# Designing a nanobody against a corrinoid protein's helical face

The site is a mostly helical surface where hydrophobic side chains and glycines lie beside glutamates and an asparagine. A binder has to cover the nonpolar patch while leaving nearby polar groups with partners or water. The target is the B12-binding N-terminal domain of the trimethylamine corrinoid protein from Methanosarcina barkeri. Every structure, gain, loss and neutral result here is computed, not measured.

Target sequence: MANKEEIIAKAKEAITDFDDELAEEVANEALAAGIDPVELIEKGFTAGMEEVGEKFGQGELFLPHVLAAAEAMNSGIKVITPEMEKRKSQTK

Starting nanobody (VHH): EVQLVESGGGLVQPGRSLTLSCAASGFTSGIFFVGWYRQAPGKQRELVAAILLSSKKYADSVKGRFTISRDNAKNSIYLQMNSLRPEDTALYYCAAIELLSLDFYWGQGTQVTVSS

Modelled complex:
Amino acid sequence: MANKEEIIAKAKEAITDFDDELAEEVANEALAAGIDPVELIEKGFTAGMEEVGEKFGQGELFLPHVLAAAEAMNSGIKVITPEMEKRKSQTK
Amino acid sequence: EVQLVESGGGLVQPGRSLTLSCAASGFTSGIFFVGWYRQAPGKQRELVAAILLSSKKYADSVKGRFTISRDNAKNSIYLQMNSLRPEDTALYYCAAIELLSLDFYWGQGTQVTVSS
Repeated sequence: MANKEEIIAKAKEAITDFDDELAEEVANEALAAGIDPVELIEKGFTAGMEEVGEKFGQGELFLPHVLAAAEAMNSGIKVITPEMEKRKSQTK
Repeated sequence: EVQLVESGGGLVQPGRSLTLSCAASGFTSGIFFVGWYRQAPGKQRELVAAILLSSKKYADSVKGRFTISRDNAKNSIYLQMNSLRPEDTALYYCAAIELLSLDFYWGQGTQVTVSS
């Protein structure tokens, strides 16, 4: 069972490696471990996307890489979104 | 519905400036990529400038002359074009990618003509 820091690091890695399967797996791990979905997104997925963005801006990566990273990020977000929507609909 | 509406195009003399604007509306999730593309007659559409999260990219042909910026409060994207040249003549398109859908959205285009 990975700790919080390891799970967040894997989330970042999934984005920078364009690994949609790892992104989905790590999102499930994070939910099972009770990790705050906002923290997972900000410190994991978004941090990975910022790194991709820097390389894109420097000309090291191109739009296909950006789309692949976004696809991986979306695979993780799809796991999280239903839980976040349930929390919103239960607050009135 | 998702809309991107460009404005600010026109006919200008070489060396002058224009500011293009793009009003974005109807997005239900975050926009992680915004950009300006252009297409001259007989040429392929090409990226001019883009913002991906906090990073910016420019085509080599426009570096130092063009600046992309974004105003999240107004849901607007801007392209400041300085020191315009005849080769900048093109139809300029605003583009955006919505995060969750990965749908690529285009505006209608605004014509920029740089001529003496």

Numbering is sequential along each chain, not an antibody scheme. Initially, the binder's CDR1 touches target Phe56, Leu63, Val66 and Ala70. CDR2 lies along the target from Met49 to Gly57, and CDR3 from Leu63 to Ile77.

## 1. L52V and K56T

The CDR2 edits L52V and K56T are predicted to strengthen binding over the start. Binder Val52 meets target Gly53, Phe56 and Val66, as leucine did, while position 56 still only grazes target Gly57. Valine may fill this space more neatly, but the unchanged contacts do not explain the gain. Both edits carry forward.

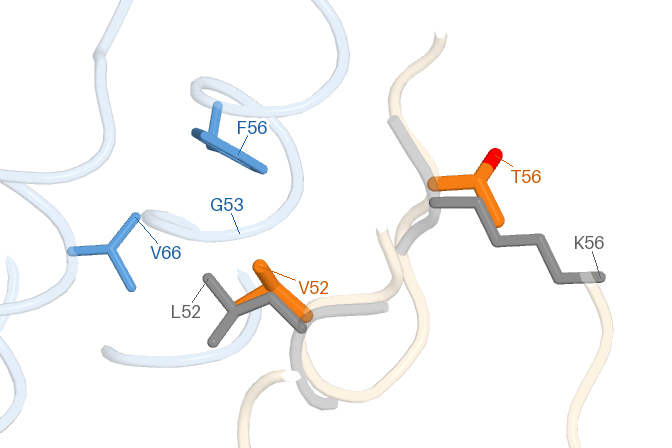
L52V and K56T with target Gly53, Phe56 and Val66, showing old side chains in gray, new ones in orange and target residues in blue. The close-ups each come from a single predicted structure, whose polar contacts are dashed; the text counts only contacts that most of the models share.

## 2. L53N and L102Y

Combining L53N in CDR2 with L102Y in CDR3 gives a large predicted loss. Binder Leu53 lay against target Met49 and Glu50, and Leu102 against target Ala70 and Glu71. The mutant cannot be placed reliably, so lost nonpolar contact from asparagine and crowding by tyrosine are only possibilities.

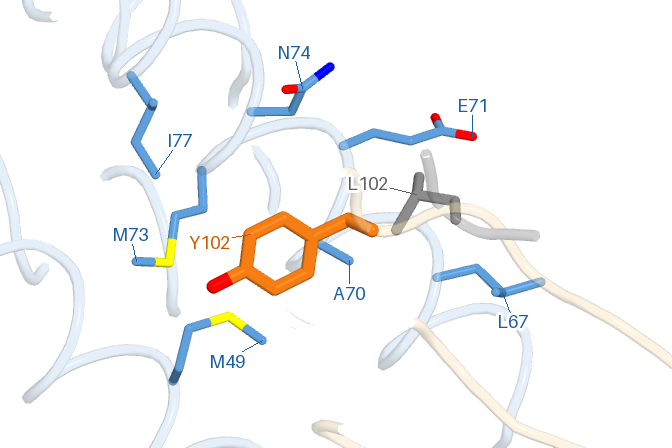
L102Y with target residues including Ala70, Glu71 and Asn74.

## 3. G30S, V52L and T56K

G30S, V52L and T56K are computed to be roughly neutral and are not kept. Position 30 in CDR1 has no lasting target contact either way. Restored Leu52 also reaches target Met49, while binder Ala50 loses target Phe56. Since this mutant undoes both earlier CDR2 edits at no clear cost, valine's advantage over leucine is uncertain.

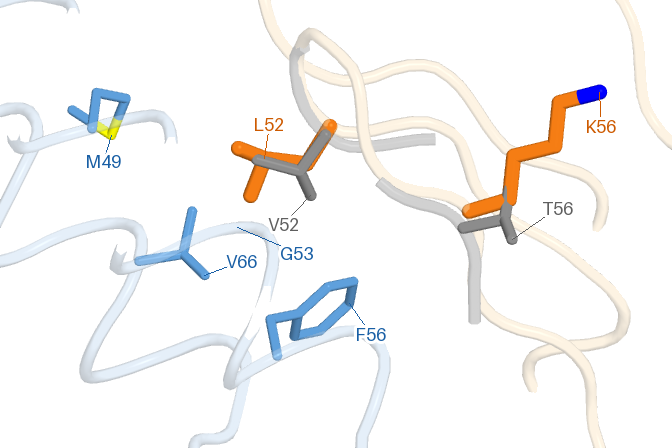
V52L and T56K with target Met49, Gly53, Phe56 and Val66.

## 4. F32M, V52T, S55K and I97L

Together, F32M, V52T, S55K and I97L are predicted to weaken binding greatly. The edits span all three CDRs, replacing residues that touched target Val66 and Leu67 and a serine that hydrogen-bonded to the target's Glu54 backbone. Threonine's hydroxyl may suit the nonpolar patch poorly, but without a trustworthy model of the complex no edit can be singled out.

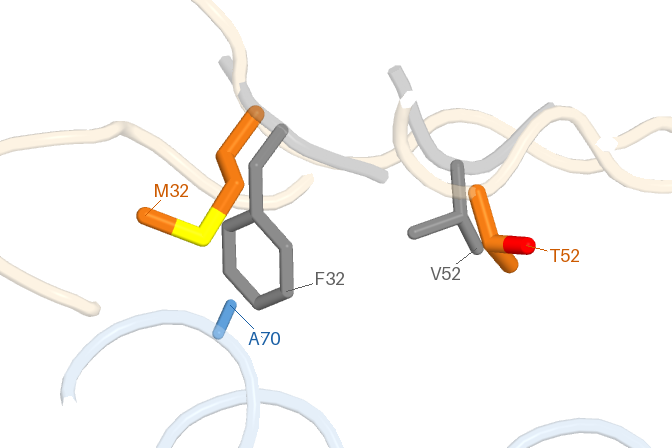
F32M and V52T with target Ala70, the old binder overlaid on the new pose.

## 5. K57R, L99F and L100F

K57R in CDR2, with L99F and L100F in CDR3, leaves predicted binding about the same. Arginine keeps lysine's contacts with target Phe56 and Gly57, reaches Phe62, and hydrogen-bonds to the Phe56 and Leu61 backbones. Both phenylalanines retain backbone hydrogen bonds to target Asn74. The added contacts bring no clear benefit, and the best design so far stands.

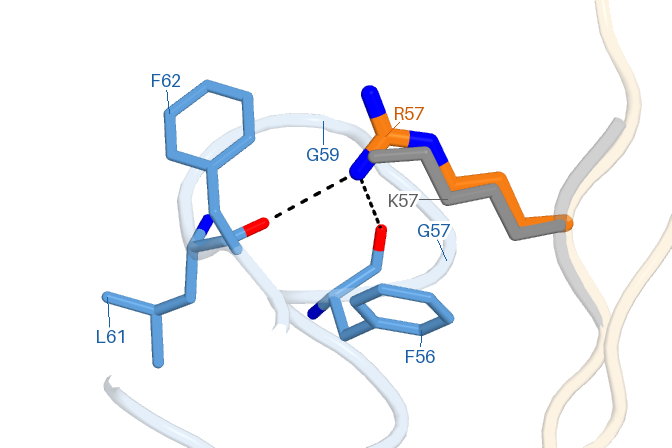
K57R with target Phe56, Gly57, Leu61 and Phe62.

## 6. F32L, L53M and S54K

A large predicted gain follows from F32L in CDR1 with L53M and S54K in CDR2. Binder Lys54 replaces serine's hydrogen bonds to target Glu50 with a salt bridge. Leu32 still covers target Met49, Val66 and Ala70, and Met53 still meets target Met49 and Glu50. Binder Ile97 also gains target Leu63. Charge pairing is a plausible cause, though better hydrophobic fit may contribute. All three edits carry forward.

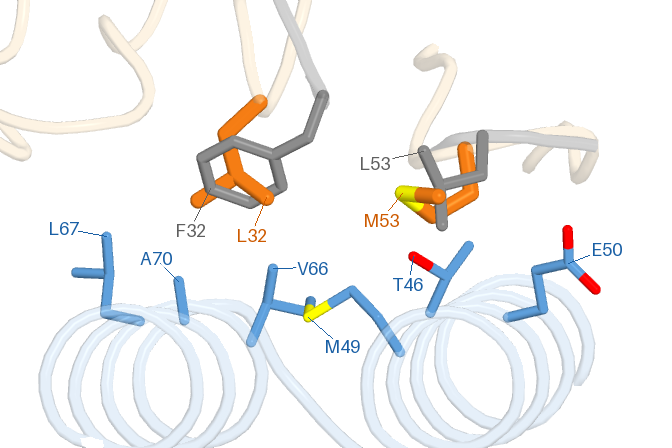
F32L and L53M with target residues including Met49, Glu50, Val66 and Ala70.

## 7. T28I, K57R, L99F and L100F

Adding T28I, K57R, L99F and L100F is computed to be slightly favorable. Binder Arg57 again hydrogen-bonds to the target backbone at Phe56 and Leu61, a role suited to its guanidinium group. Phe99 adds packing against target Ala70, Met73 and Asn74, and Phe100 makes a backbone hydrogen bond to that asparagine, which leucine only brushed.

Position 28 in CDR1 makes no steady contact, so the difference from mutant 5 could reflect either the new background or an indirect effect of T28I. All four edits are kept.

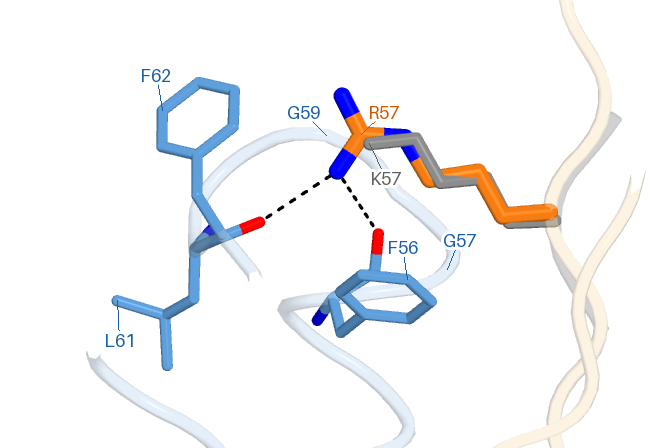
K57R shown among target Phe56, Gly57, Gly59, Leu61 and Phe62.

## 8. V52L and K54Y

V52L with K54Y is predicted to weaken binding sharply. Binder Tyr54 forfeits the salt bridge to target Glu50 and finds no stable partner. Leu52 keeps valine's contacts, but binder Leu32 loses target Met49, Val66 and Ala70. Because leucine at 52 is tolerated in mutant 3, losing the lysine is the likelier cause.

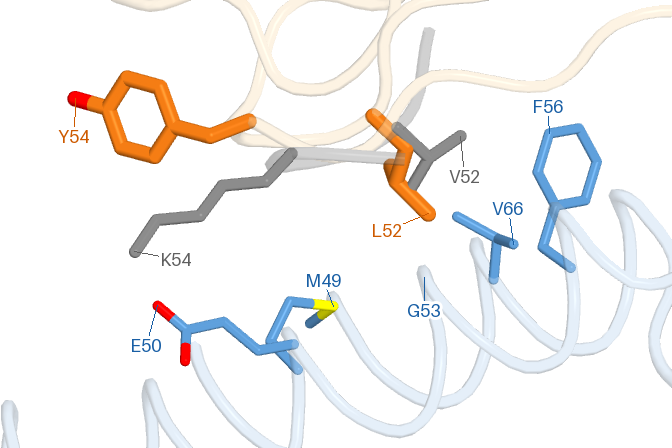
V52L and K54Y with target residues including Glu50, Gly53 and Phe56.

## 9. L32F, V52W and S55N

The mutant carrying L32F, V52W and S55N is computed to be strongly unfavorable. Binder Phe32 retains leucine's partners, Trp52 additionally reaches target Met49 and the target's own Val52, and Asn55 hydrogen-bonds to the target backbone at Gly53 instead of Glu54. In CDR3, Ile97 loses target Leu63 and Phe100 its bond to target Asn74. Bulky tryptophan may be shifting the whole binder.

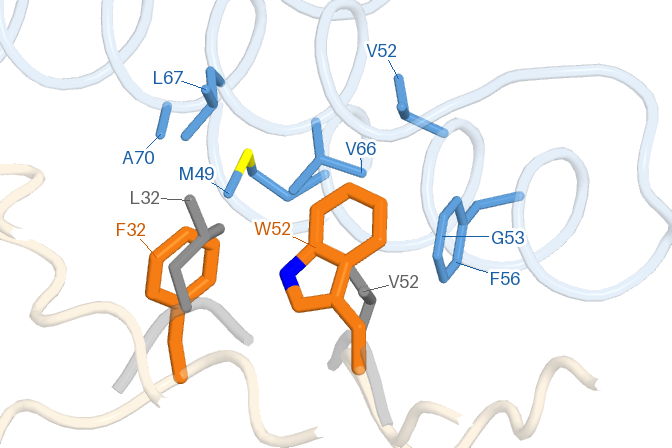
V52W and L32F with target residues including Met49, Val52, Phe56 and Val66.

## 10. L32P, S55A and F104M

L32P, S55A and F104M produce a large predicted loss. Binder Pro32 only skims the patch that leucine covered, and Met104 in CDR3 scarcely reaches target Leu63, where phenylalanine packed. Ala55 lacks the hydroxyl to bond to the target's Glu54 backbone, and Arg57 loses its bond to target Phe56. Any of these could matter, as could proline's constraint on CDR1.

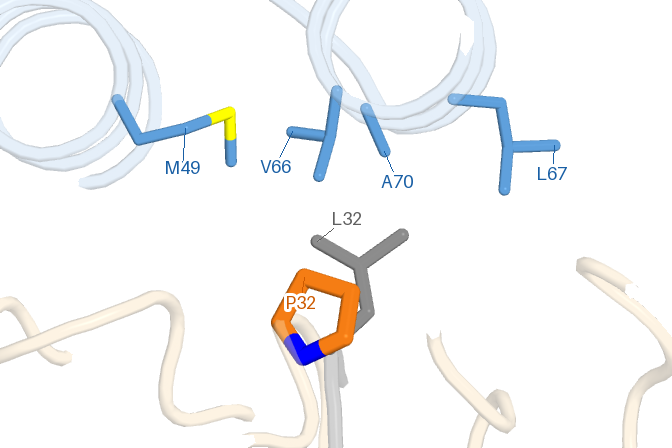
L32P with target Met49, Val66, Leu67 and Ala70.

## 11. L32F, K54S, F99L and F100L

Restoring starting residues through L32F, K54S, F99L and F100L is predicted to weaken binding. Most hydrophobic contacts survive, although binder Leu99 no longer packs against target Asn74 and Ile97 loses target Leu63. Ser54 offers target Glu50 hydrogen bonds in place of the salt bridge. This fits a preference for positive charge there without isolating it.

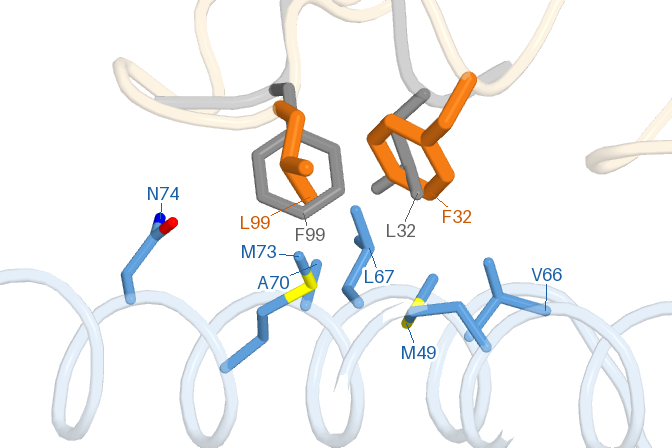
L32F and F99L with target residues including Val66, Ala70, Met73 and Asn74.

## 12. V52A and M53L

The pair V52A and M53L is computed to be highly unfavorable. Binder Ala52 keeps target Phe56 but loses Gly53 and Val66, while Leu53 keeps target Met49 but loses Glu50. Binder Leu32 also parts from target Met49. Alanine probably underfills the space valine occupied, though the neighboring edit may share the cost.

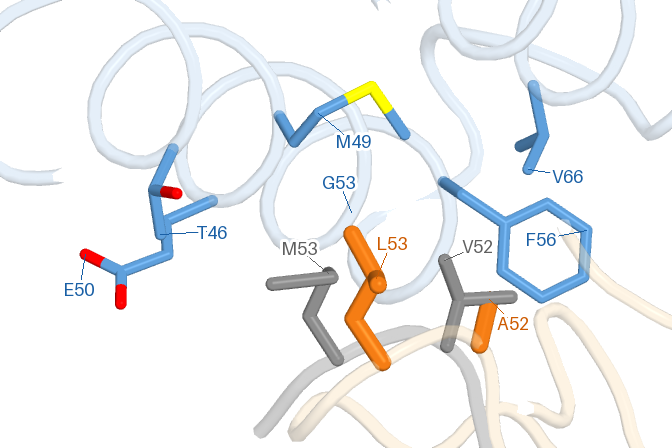
V52A and M53L with target residues including Met49, Glu50, Gly53 and Val66.

## 13. F33W, M53W, S55Y and T56S

Predicted binding falls steeply with F33W, M53W, S55Y and T56S. Binder Trp53 touches target Thr46 instead of Met49 and Glu50, and Tyr55 trades the bond to the target's Glu54 backbone for one to Glu50. Positions 33 and 56 keep their contacts. Binder Val52 loses target Gly53 and Arg57 its bond to target Phe56, suggesting that the large rings displace CDR2.

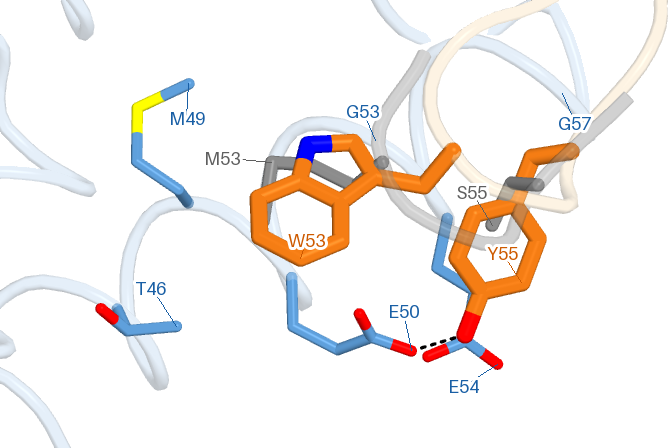
S55Y and M53W with target residues including Thr46, Glu50 and Glu54.

## 14. K54R, S55D and F99Q

K54R, S55D and F99Q give a predicted loss. Binder Arg54 preserves the salt bridge, and Asp55 still bonds to the target's Glu54 backbone, but brings negative charge to an acidic stretch. Gln99 adds a hydrogen bond to target Asn74 while giving up packing against Ala70, Met73 and Asn74. Repulsion or reduced hydrophobic cover could each account for the result.

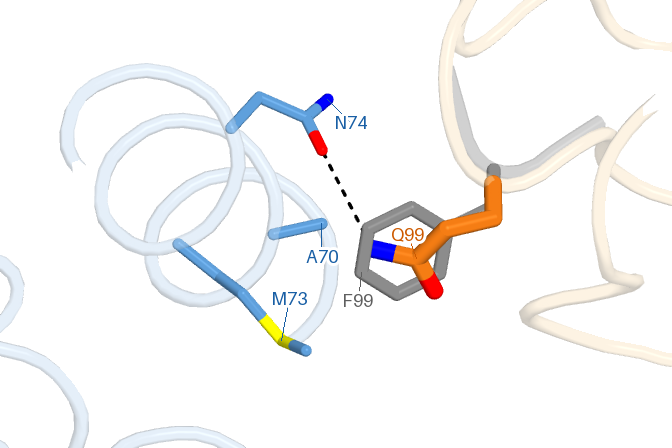
F99Q with target Ala70, Met73 and Asn74.

## 15. L32Y, T56P, R57W and F100L

L32Y, T56P, R57W and F100L are predicted to weaken binding greatly. Binder Tyr32 has no steady hold on leucine's former patch. Trp57 still rests on target Phe56 and Gly57 but lacks arginine's backbone bonds and its contact with Phe62. Pro56 and Leu100 keep their predecessors' contacts, although proline may strain CDR2. The individual costs cannot be separated.

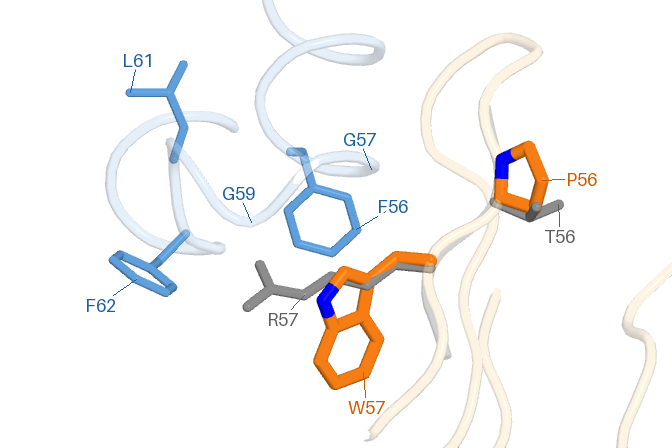
R57W and T56P with target Phe56, Gly57, Leu61 and Phe62.

## What the predictions favor

Mutant 7 is the best design overall, with a large predicted gain over the start and a confidently modelled interface. It carries T28I, F32L, L52V, L53M, S54K, K56T, K57R, L99F and L100F.

Final sequence: EVQLVESGGGLVQPGRSLTLSCAASGFISGILFVGWYRQAPGKQRELVAAIVMKSTRYADSVKGRFTISRDNAKNSIYLQMNSLRPEDTALYYCAAIEFFSLDFYWGQGTQVTVSS

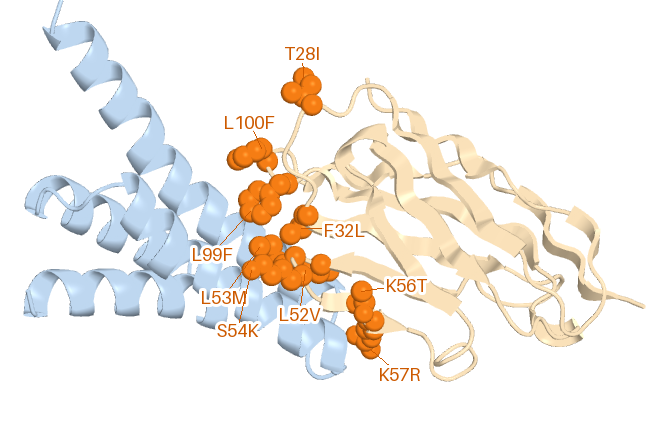
The final complex, with the target pale blue, the binder pale orange and side chains that differ from the start as orange spheres.

The predictions favor medium-sized hydrophobic side chains at binder positions 32, 52 and 53, here leucine, valine and methionine, over target Met49, Gly53, Phe56, Val66 and Ala70. Binder Phe33, Ile97 and Phe104 supply nonpolar cover for target Leu63. A hydrophobic residue at 99 covers target Ala70 and Met73, while the backbone at binder positions 99 and 100 can bond to target Asn74 with either leucine or phenylalanine.

For the polar contacts, they favor a positive residue at binder position 54 facing target Glu50, and a small hydrogen-bonding serine at 55 beside the target's Glu54 backbone. Arginine at 57 reaches the target backbone at Phe56 and Leu61, but accompanies at most a slight predicted gain.

With the caution that every mutant combines edits, the predictions argue against proline or tyrosine at binder position 32, alanine or tryptophan at 52, large rings at 53 through 55, and an acidic residue beside the target's glutamates.